# Tuning a minibinder against a Mut7-C RNase domain

The target is a Mut7-C RNase domain-containing protein from Pseudomonadota, possibly a single domain of it: METKFLCDAMLARLARYLRAGGYDTALADSASADREVLRQAAVEGRWLITADRKIIEHKAARGRVVMLPHGSLDAQAEVLGKHFAMDWTGRAFSRCLLDNAPLSPVSEQAMDRVPLDVRQSGEAVMQCPSCQRIYWQGSHYRRMMGRLRRWQGAEK

The starting design is an 88-residue minibinder: MILMRLPNGITLQKEFDRDGFVVFYLDDGRERYPLAEFDAENPERVREFERRVIRVIRDYVEAGGTDLRELLKLLYKFANEFMNQEDF

Predicted complex (target, then binder):
């Protein structure tokens, strides 16, 4: 069974990268009390990933919680690699960055929204079945993949 | 680059990173708290976020807000919603 994460609200950026790596990653509602975030992680079978020291102070935070440093994504990825056997690239871009849903190949009707040069290239175009966002291998994709590849190299 | 100074020594900053992103963060003199990142080749979106996040912080301070953890929760929510706008 693949590891599932819950990121606290301060880690929305990291959550996008975990999703980009193909990990089932929930993002806590910023309005939720610390107790509710901990309960969500337990109920959904997720490791809570947090940079918030106040969450760690709860007794309910025992077990499936990982504390991350603030700041750099590189440092955060390094800490995750010490706790988990991370595969950042093998399932890259298989999940929606916005809502965590598994991606599907783009529908024929949605193909009209794909730039002509991308359509003609023959590259795979993916779509979120929930929010309908379309993903292809543009500059944003390549920049994110650069980070994922760097983190994958550090795992070995 | 410092974009704004808050009353208690906290700053809003942005920086260009080696991966081609512009990253916005708060800095309290001890820690950096990243809020958002944007493709540096989309300067219009960077400018829009900059303008709006400055306004959110200003409104919080003018309303008498003084708590960093409270401000960060507000800003993380705003930044996540902004980043979720279509940018592909």
């Amino acid at each position: 069974m693949e590891t599932k994460f819950l990121c606290d609200a301060m880690l929305a950026r990291l959550a996008r990268y975990l999703r980009a790596g193909g990990y089932d990653t929930a993002l806590a509602d910023s309005a939720s009390a610390d107790r509710e975030v901990l309960r969500q992680a337990a109920v959904e079978g997720r490791w809570l990933i947090t940079a918030d020291r106040k969450i760690i102070e709860h007794k309910a935070a025992r077990g499936r919680v990982v504390m991350l440093p603030h700041g750099s994504l590189d440092a955060q990825a390094e800490v995750l690699g010490k706790h988990f056997a991370m595969d950042w690239t093998g399932r890259a871009f298989s999940r929606c960055l916005l809502d965590n849903a598994p991606l599907s190949p783009v529908s024929e009707q949605a193909m009209d929204r794909v730039p002509l040069d991308v359509r003609q290239s023959g590259e795979a175009v993916m779509q979120c079945p929930s929010c309908q966002r379309i993903y292809w291998q543009g500059s944003h994709y390549r920049r994110m993949m650069g980070r994922l590849r760097r983190w994958q190299g550090a795992e070995k | 680059m410092i974009l704004m100074r808050l009353p208690n020594g906290i700053t809003l900053q942005k920086e260009f990173d080696r991966d081609g992103f512009v990253v916005f963060y708060l800095d309290d003199g001890r820690e950096r708290y990243p809020l958002a990142e944007f493709d540096a080749e989309n300067p219009e979106r960077v400018r829009e976020f900059e303008r709006r996040v400055i306004r959110v912080i200003r409104d919080y301070v003018e309303a008498g807000g003084t708590d960093l953890r409270e401000l960060l929760k507000l800003l993380y929510k705003f930044a996540n919603e902004f980043m979720n706008q279509e940018d592909f």

The target site is rich in arginine. Its helices present Arg13, Arg16, Tyr17, His140, Arg143, Arg147 and Arg150, a strand supplies Arg133 and Tyr135, and loops add Met10, His70, Gly71, Leu97 and Leu98.

All structures and outcomes here are computed, so affinities are predictions rather than measurements. Each candidate is compared with the parent sequence, the best design so far. Substituted residues always belong to the binder, and the partners they contact belong to the target.

## 1. Arg18 to Asn, Phe21 to Arg

Loop residue Arg18 forms a salt bridge with target Asp74, and strand residue Phe21 lies against target Arg143 and Arg147. Predicted affinity falls. Asn18 finds no stable partner, and Arg21 puts a positive charge beside those arginines. Repulsion and lost salt bridges, including those from binder Asp17 and Asp19 to Arg147, probably contribute.

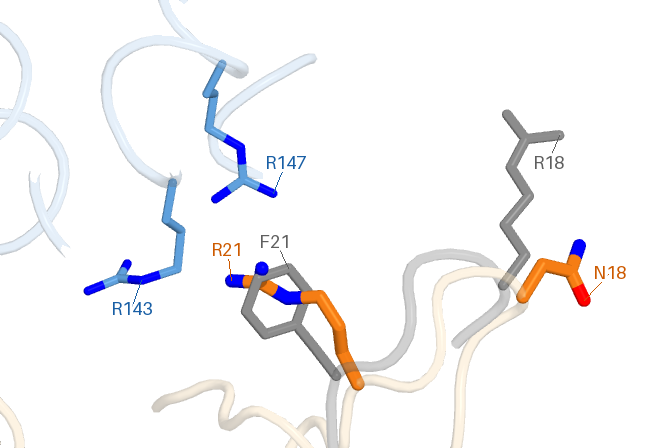
Phe21 to Arg and Arg18 to Asn near target Arg143 and Arg147, with the old binder overlaid on the new pose (old side chains gray, new orange, target blue). In every panel, a dashed line is a polar contact in that particular model; only those that persist from model to model count as bonds in the text.

## 2. Asp17 to Glu, Phe21 to Val

Strand residue Asp17 pairs with target Arg147, which Phe21 also touches. This candidate shows a steep fall in predicted affinity. Neither new residue keeps a lasting contact, and binder Asp19 also releases Arg147. Keeping the negative charge is not enough here, though valine's short reach may be equally responsible.

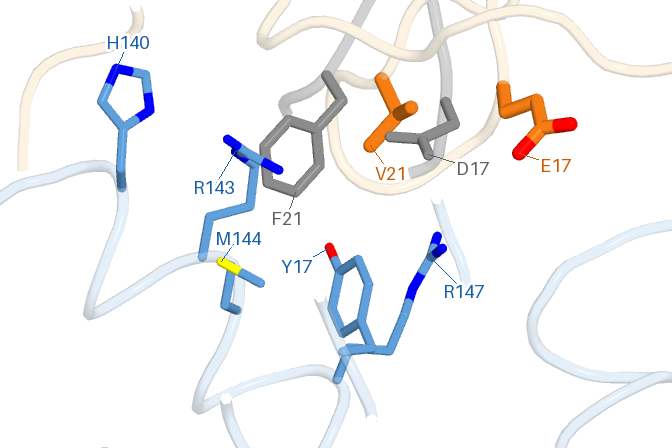
Phe21 to Val and Asp17 to Glu, with target Tyr17, Arg143 and Arg147.

## 3. Pro34 to Val

Pro34 sits in a strand, against target Gly71. Predicted affinity rises, and this candidate becomes the parent sequence. Val34 touches both Gly71 and Arg13, while binder Asp39 gains a hydrogen bond to the His140 backbone. Valine favors strands and restores the backbone NH that proline lacks, so it may seat this segment better.

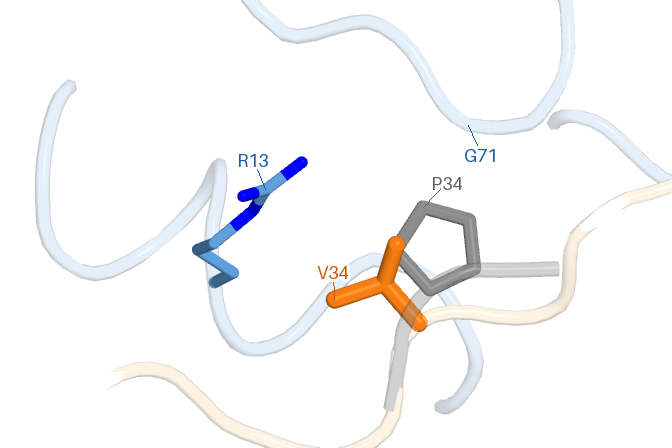
Pro34 to Val beside target Arg13 and Gly71.

## 4. Phe21 to Trp, Glu31 to Lys, Asn84 to Tyr

Phe21 now contacts target His140, Arg143, Met144 and Arg147. Loop residue Glu31 rests on His70, and helix residue Asn84 grazes Leu98 and Arg133. The result is a large fall in predicted affinity. Trp21 and Lys31 keep the old partners, and Tyr84 packs against Leu98 and hydrogen-bonds to Arg133 through backbone. Binder Asp39 stops packing against His140, but the contacts hardly explain so large a loss.

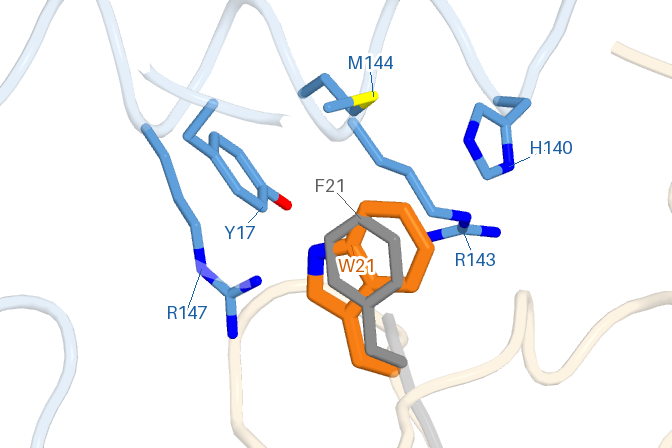
Phe21 to Trp among target His140, Arg143, Met144 and Arg147.

## 5. Val34 to Pro, Asp39 to Ser

Val34 touches target Arg13 and Gly71. Along the same strand, Asp39 hydrogen-bonds to Ser139 and the His140 backbone and pairs with Arg143. Together the substitutions lower predicted affinity. Pro34 keeps both partners, but Ser39 only brushes Ser139. Serine may be too small for this patch, although proline was already the weaker choice at 34.

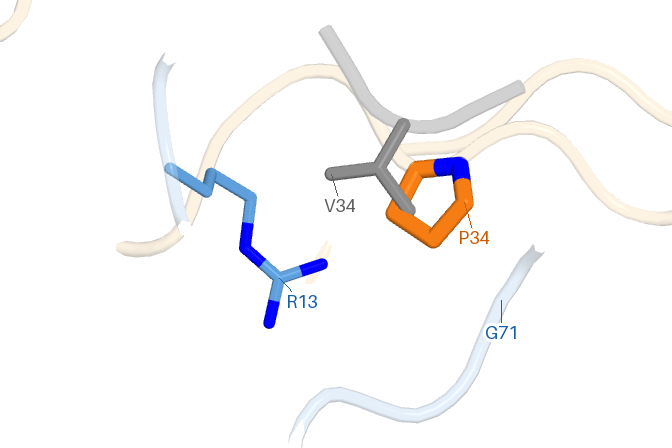
Val34 to Pro beside target Arg13 and Gly71.

## 6. Tyr33 to Ser, Arg69 to His, Asn80 to Glu

Strand residue Tyr33 leans on target His70. In the second helix, Arg69 pairs with Asp52 and Asn80 skims Leu27. Predicted affinity falls sharply. All the replacements make only marginal contact. Losing both the aromatic packing and the salt bridge is a plausible cause, but their shares cannot be separated.

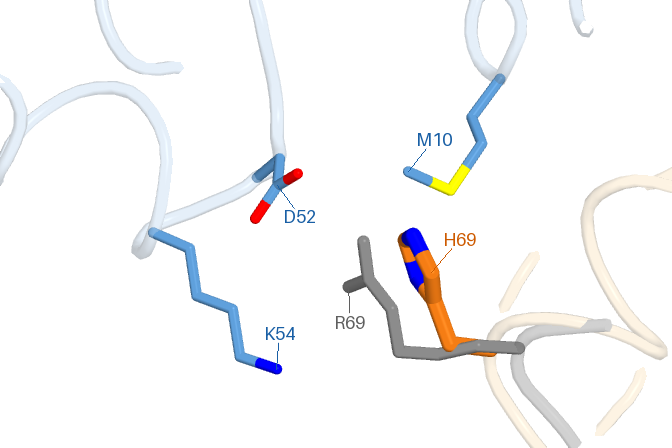
Arg69 to His near target Met10, Asp52 and Lys54.

## 7. Val34 to Ile, Tyr76 to Phe, Glu86 to Asp

Val34 meets target Arg13 and Gly71, helix residue Tyr76 covers Ala9 and Met10, and Glu86 in the tail grazes Arg133. A fall in predicted affinity follows. Ile34 retains its partners and Asp86 gains a backbone hydrogen bond with Arg133, but Phe76 reaches only Met10. The tyrosine hydroxyl may help the ring fit, though it is not tested alone.

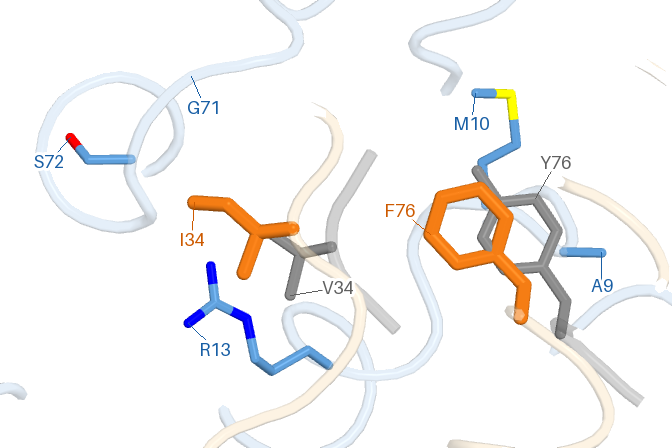
Val34 to Ile and Tyr76 to Phe, with target Ala9, Met10, Arg13 and Gly71.

## 8. Phe21 to Tyr, Asp39 to Glu, Glu86 to Ile

Phe21 and Asp39 both contact target His140 and Arg143, while Glu86 lightly touches Arg133. Predicted affinity falls a long way. Tyr21 holds only Arg143, Glu39 keeps the salt bridge but loses Ser139, and Ile86 makes a backbone hydrogen bond with Arg133. Binder Arg18 also parts from Asp74. The longer side chains may crowd the target helix.

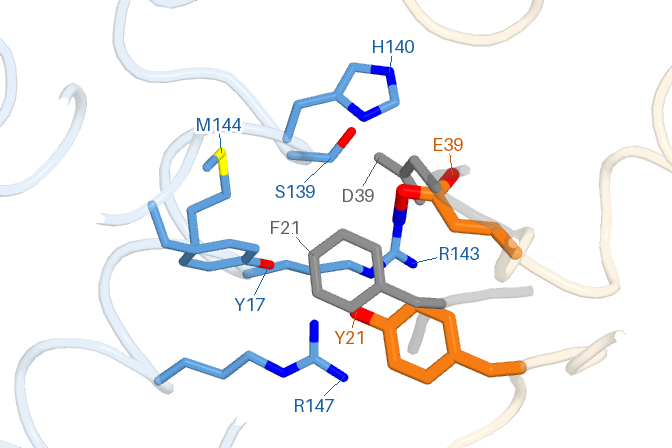
Phe21 to Tyr and Asp39 to Glu, with target Ser139, His140, Arg143 and Arg147.

## 9. Phe21 to Ile, Phe88 to Tyr

Phe21 spans target His140, Arg143, Met144 and Arg147, whereas terminal Phe88 just reaches Ile134. Here predicted affinity falls steeply. The binder shifts, with Tyr88 settling against Leu97, Arg133, Tyr135, His140 and Met144. Ile21 keeps only Arg143, and the salt bridges of binder Asp17 and Arg18 break. Gains at the tail apparently cannot offset these losses.

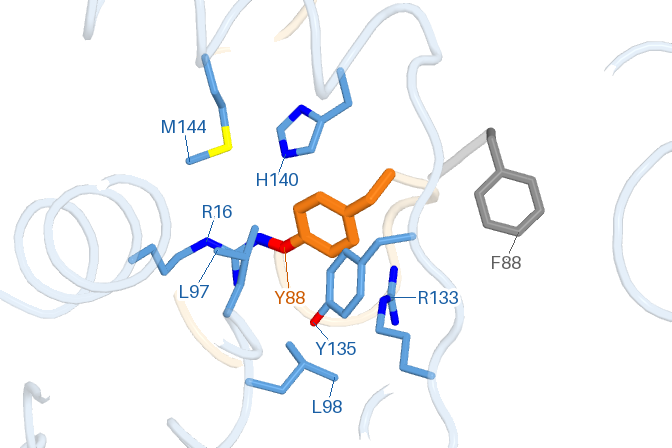
Phe88 to Tyr near target Leu97, Arg133, Tyr135 and His140, with the old binder overlaid on the new pose.

## 10. Asp19 to Glu

Loop residue Asp19 forms salt bridges with target Arg147 and Arg150. This substitution alone brings a large fall in predicted affinity. Glu19 keeps both bridges and adds a backbone hydrogen bond with Arg143, but binder Phe21 loses Met144 and binder Asp39 loses His140. The extra methylene may push the neighboring strands out of position.

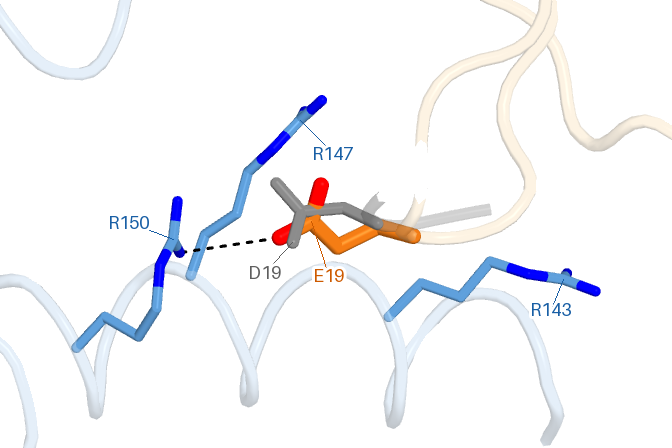
Asp19 to Glu beside target Arg143, Arg147 and Arg150.

## 11. Glu37 to Pro, Met83 to Gln, Phe88 to Tyr

Strand residue Glu37 pairs with target Arg13 and Arg147 and hydrogen-bonds to Tyr17. Helix residue Met83 grazes Arg16, Leu98 and Arg133, and Phe88 grazes Ile134. Predicted affinity ends far below that of the parent sequence. Gln83 hydrogen-bonds to Arg16 and Tyr88 meets Arg133 and His140, but Pro37 merely rests on Arg13. Removing the acid and putting proline in a strand are both likely costs.

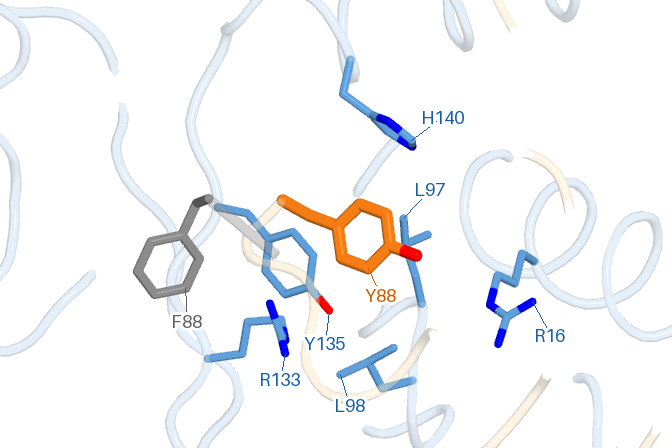
Phe88 to Tyr near target Arg133 and His140, with the old binder overlaid on the new pose.

## 12. Glu31 to Asn, Asp39 to Leu

Glu31 lies against target His70, and Asp39 makes polar contacts with Ser139, His140 and Arg143. The pair raises predicted affinity and is carried forward. Asn31 stays on His70, Leu39 packs against all of aspartate's former partners, and binder Glu41 gains a hydrogen bond to Ser139. Nonpolar coverage may serve this patch as well as a salt bridge, though neither substitution is isolated.

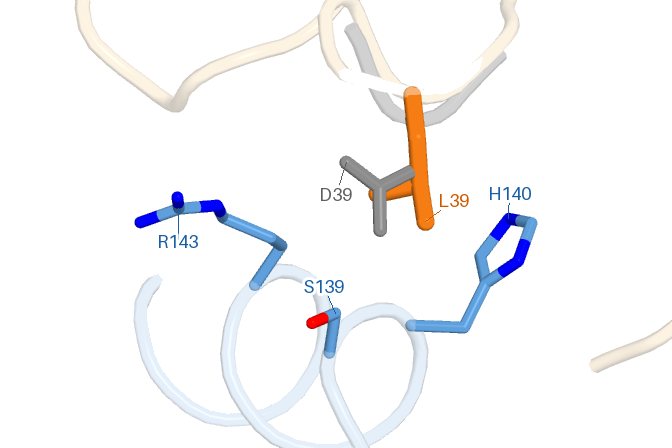
Asp39 to Leu against target Ser139, His140 and Arg143.

## 13. Arg18 to Trp, Met83 to Ile, Phe88 to Gln

In the current parent sequence, Arg18 pairs with target Asp74, Met83 rests on Arg16, and Phe88 nestles among Leu97, Leu98, Tyr135 and His140. Predicted affinity falls heavily. Trp18 only skims Arg147, Ile83 only skims Arg16, and Gln88 has no consistent partner. Giving up a salt bridge and a well-packed ring together probably accounts for much of the loss.

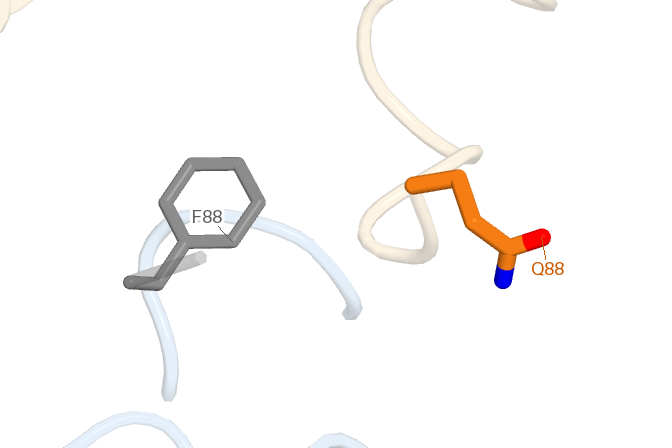
Phe88 to Gln, with the old binder overlaid on the new pose and no target residue near enough to draw.

## 14. Asn80 to Gln, Asn84 to Met, Gln85 to Lys

These positions lie toward the end of the second helix. Asn80 brushes target Ala12, Arg16 and Leu27, Asn84 has a backbone hydrogen bond with Arg133, and Gln85 grazes Arg133. Predicted affinity rises, making this the new parent sequence. Gln80 packs against Leu27, Met84 adds Leu98 while keeping the hydrogen bond, and Lys85 remains peripheral. Longer side chains reaching the leucines plausibly help, but the credit belongs to the set.

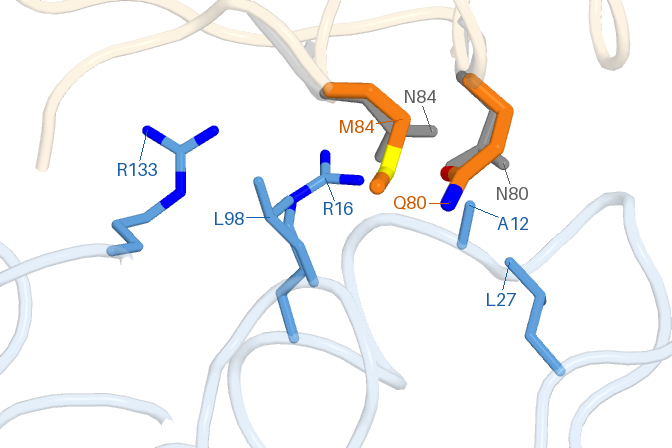
Asn80 to Gln and Asn84 to Met, with target Leu27, Leu98 and Arg133.

## 15. Phe21 to Glu, Arg32 to Gln, Lys73 to Ser

Phe21 contacts target Arg143 and Arg147. Strand residue Arg32 hydrogen-bonds to Gly71, backbone to backbone, and helix residue Lys73 has a backbone hydrogen bond with Ser30. The candidate suffers a sharp fall in predicted affinity. Gln32 and Ser73 still bond to those partners. Glu21 engages Arg13, Tyr17 and Arg147, while binder Glu37 loses Tyr17 and its bridge to Arg13. The new acid seems to compete with the existing one.

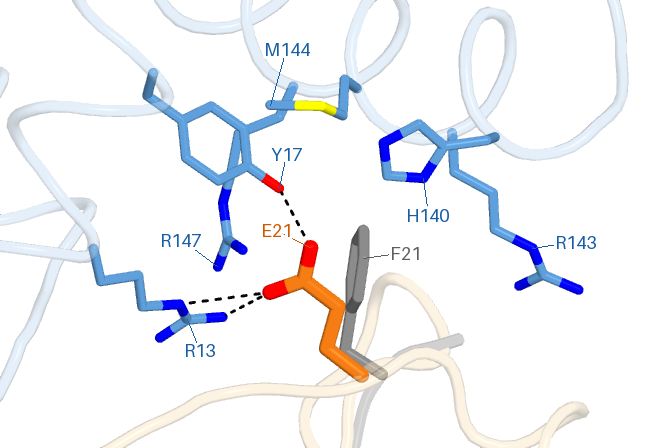
Phe21 to Glu near target Arg13, Tyr17 and Arg147.

## 16. Phe21 to Lys, Arg32 to Leu, Glu37 to Leu

Phe21 lies on target Arg143 and Arg147, Arg32 bonds to the Gly71 backbone, and Glu37 links Arg13, Tyr17 and Arg147. Predicted affinity falls drastically. The complex cannot be modelled reliably, so the new contacts are unknown. Adding a positive charge and removing a negative one beside Arg147 is probably unfavorable.

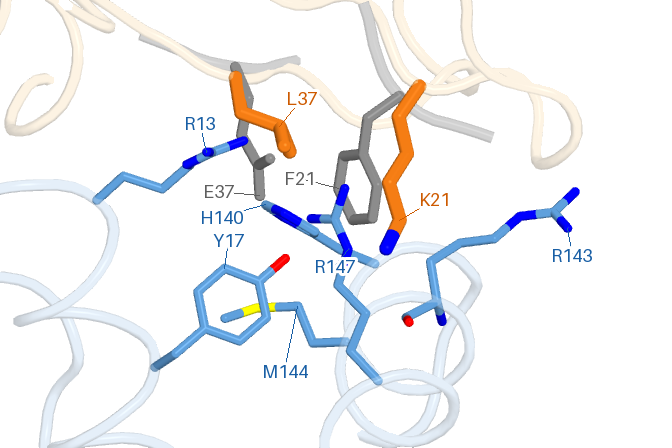
Glu37 to Leu and Phe21 to Lys, overlaid on the earlier pose near target Arg13, Tyr17, Arg143 and Arg147.

## 17. Glu37 to Lys

Glu37 sits between target Arg13 and Arg147, hydrogen-bonded to Tyr17. With its charge reversed, predicted affinity falls steeply, and no dependable binding arrangement emerges. Lysine would presumably turn the salt bridges into repulsion. As a lone substitution, this is direct evidence that the position matters.

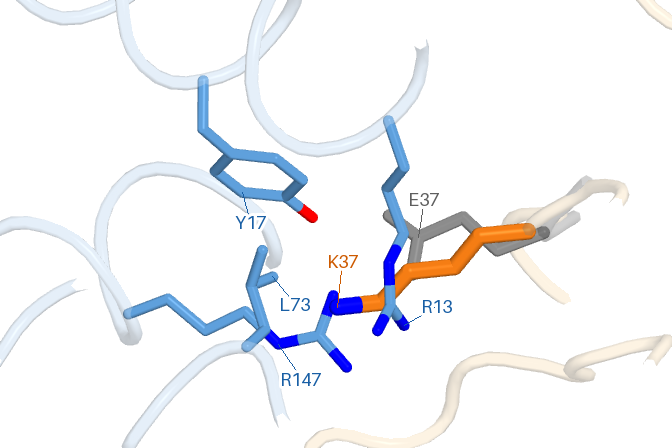
Glu37 to Lys, overlaid on the earlier pose near target Arg13, Tyr17 and Arg147.

## 18. Phe21 to Lys, Phe88 to Val

Phe21 covers target Arg143 and Arg147, and Phe88 fits among Leu97, Leu98, Tyr135 and His140. The fall in predicted affinity is large, and the binder's placement is too uncertain to assign contacts. Lysine would face arginines and valine would likely underfill its patch, so either could be responsible.

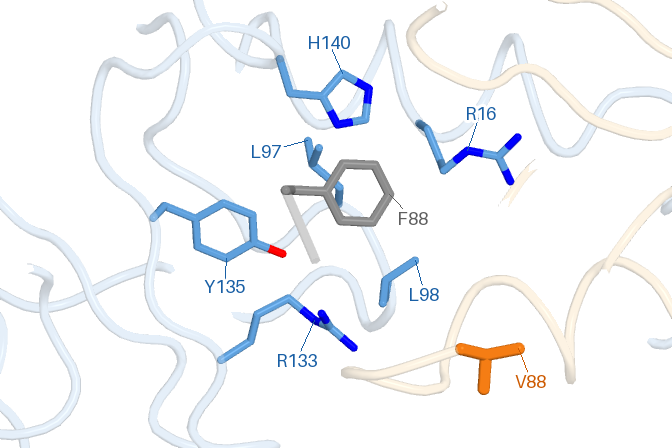
Phe88 to Val, overlaid on the earlier pose near target Leu97, Leu98, Tyr135 and His140.

## The best design

Candidate 14 is the best overall: MILMRLPNGITLQKEFDRDGFVVFYLDDGRNRYVLAEFLAENPERVREFERRVIRVIRDYVEAGGTDLRELLKLLYKFAQEFMMKEDF

It carries Pro34 to Val, Glu31 to Asn, Asp39 to Leu, Asn80 to Gln, Asn84 to Met and Gln85 to Lys. Its predicted affinity is far above that of the starting design, and its interface is modelled with confidence.

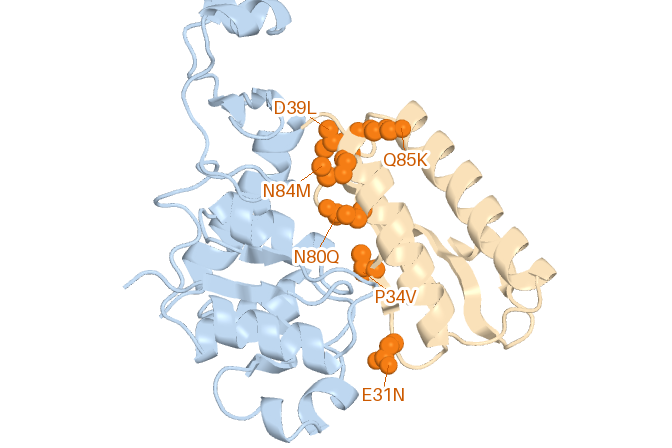
The final complex, with the target pale blue, the binder pale orange and side chains that differ from the start as orange spheres.

## What this target wants from a binder

The predictions favor well-placed acids facing the target's arginines. Binder Glu37 serves Arg13, Tyr17 and Arg147, while Asp17 and Asp19 pair with Arg147, Asp19 also with Arg150, and Glu41 with Arg143. Length matters as well as charge, since Glu at 19 fares much worse than Asp. Binder Arg18 and Arg69 answer target Asp74 and Asp52.

Around these charges, the predictions favor close packing. Every candidate that replaces binder Phe21 loses predicted affinity, though always alongside other substitutions. Val34 is preferred to proline on its own evidence. Leu39, Gln80 and Met84 arrive in successful combinations, and the rings of Tyr33, Tyr76 and Phe88 cover target His70, Met10 and the Leu97 patch, respectively.

The predictions argue against positive charge at binder positions 21 and 37, proline in the contacting strand, and trading the interface rings for small or polar side chains. An added contact appears to help little if it displaces those already holding the target's arginines.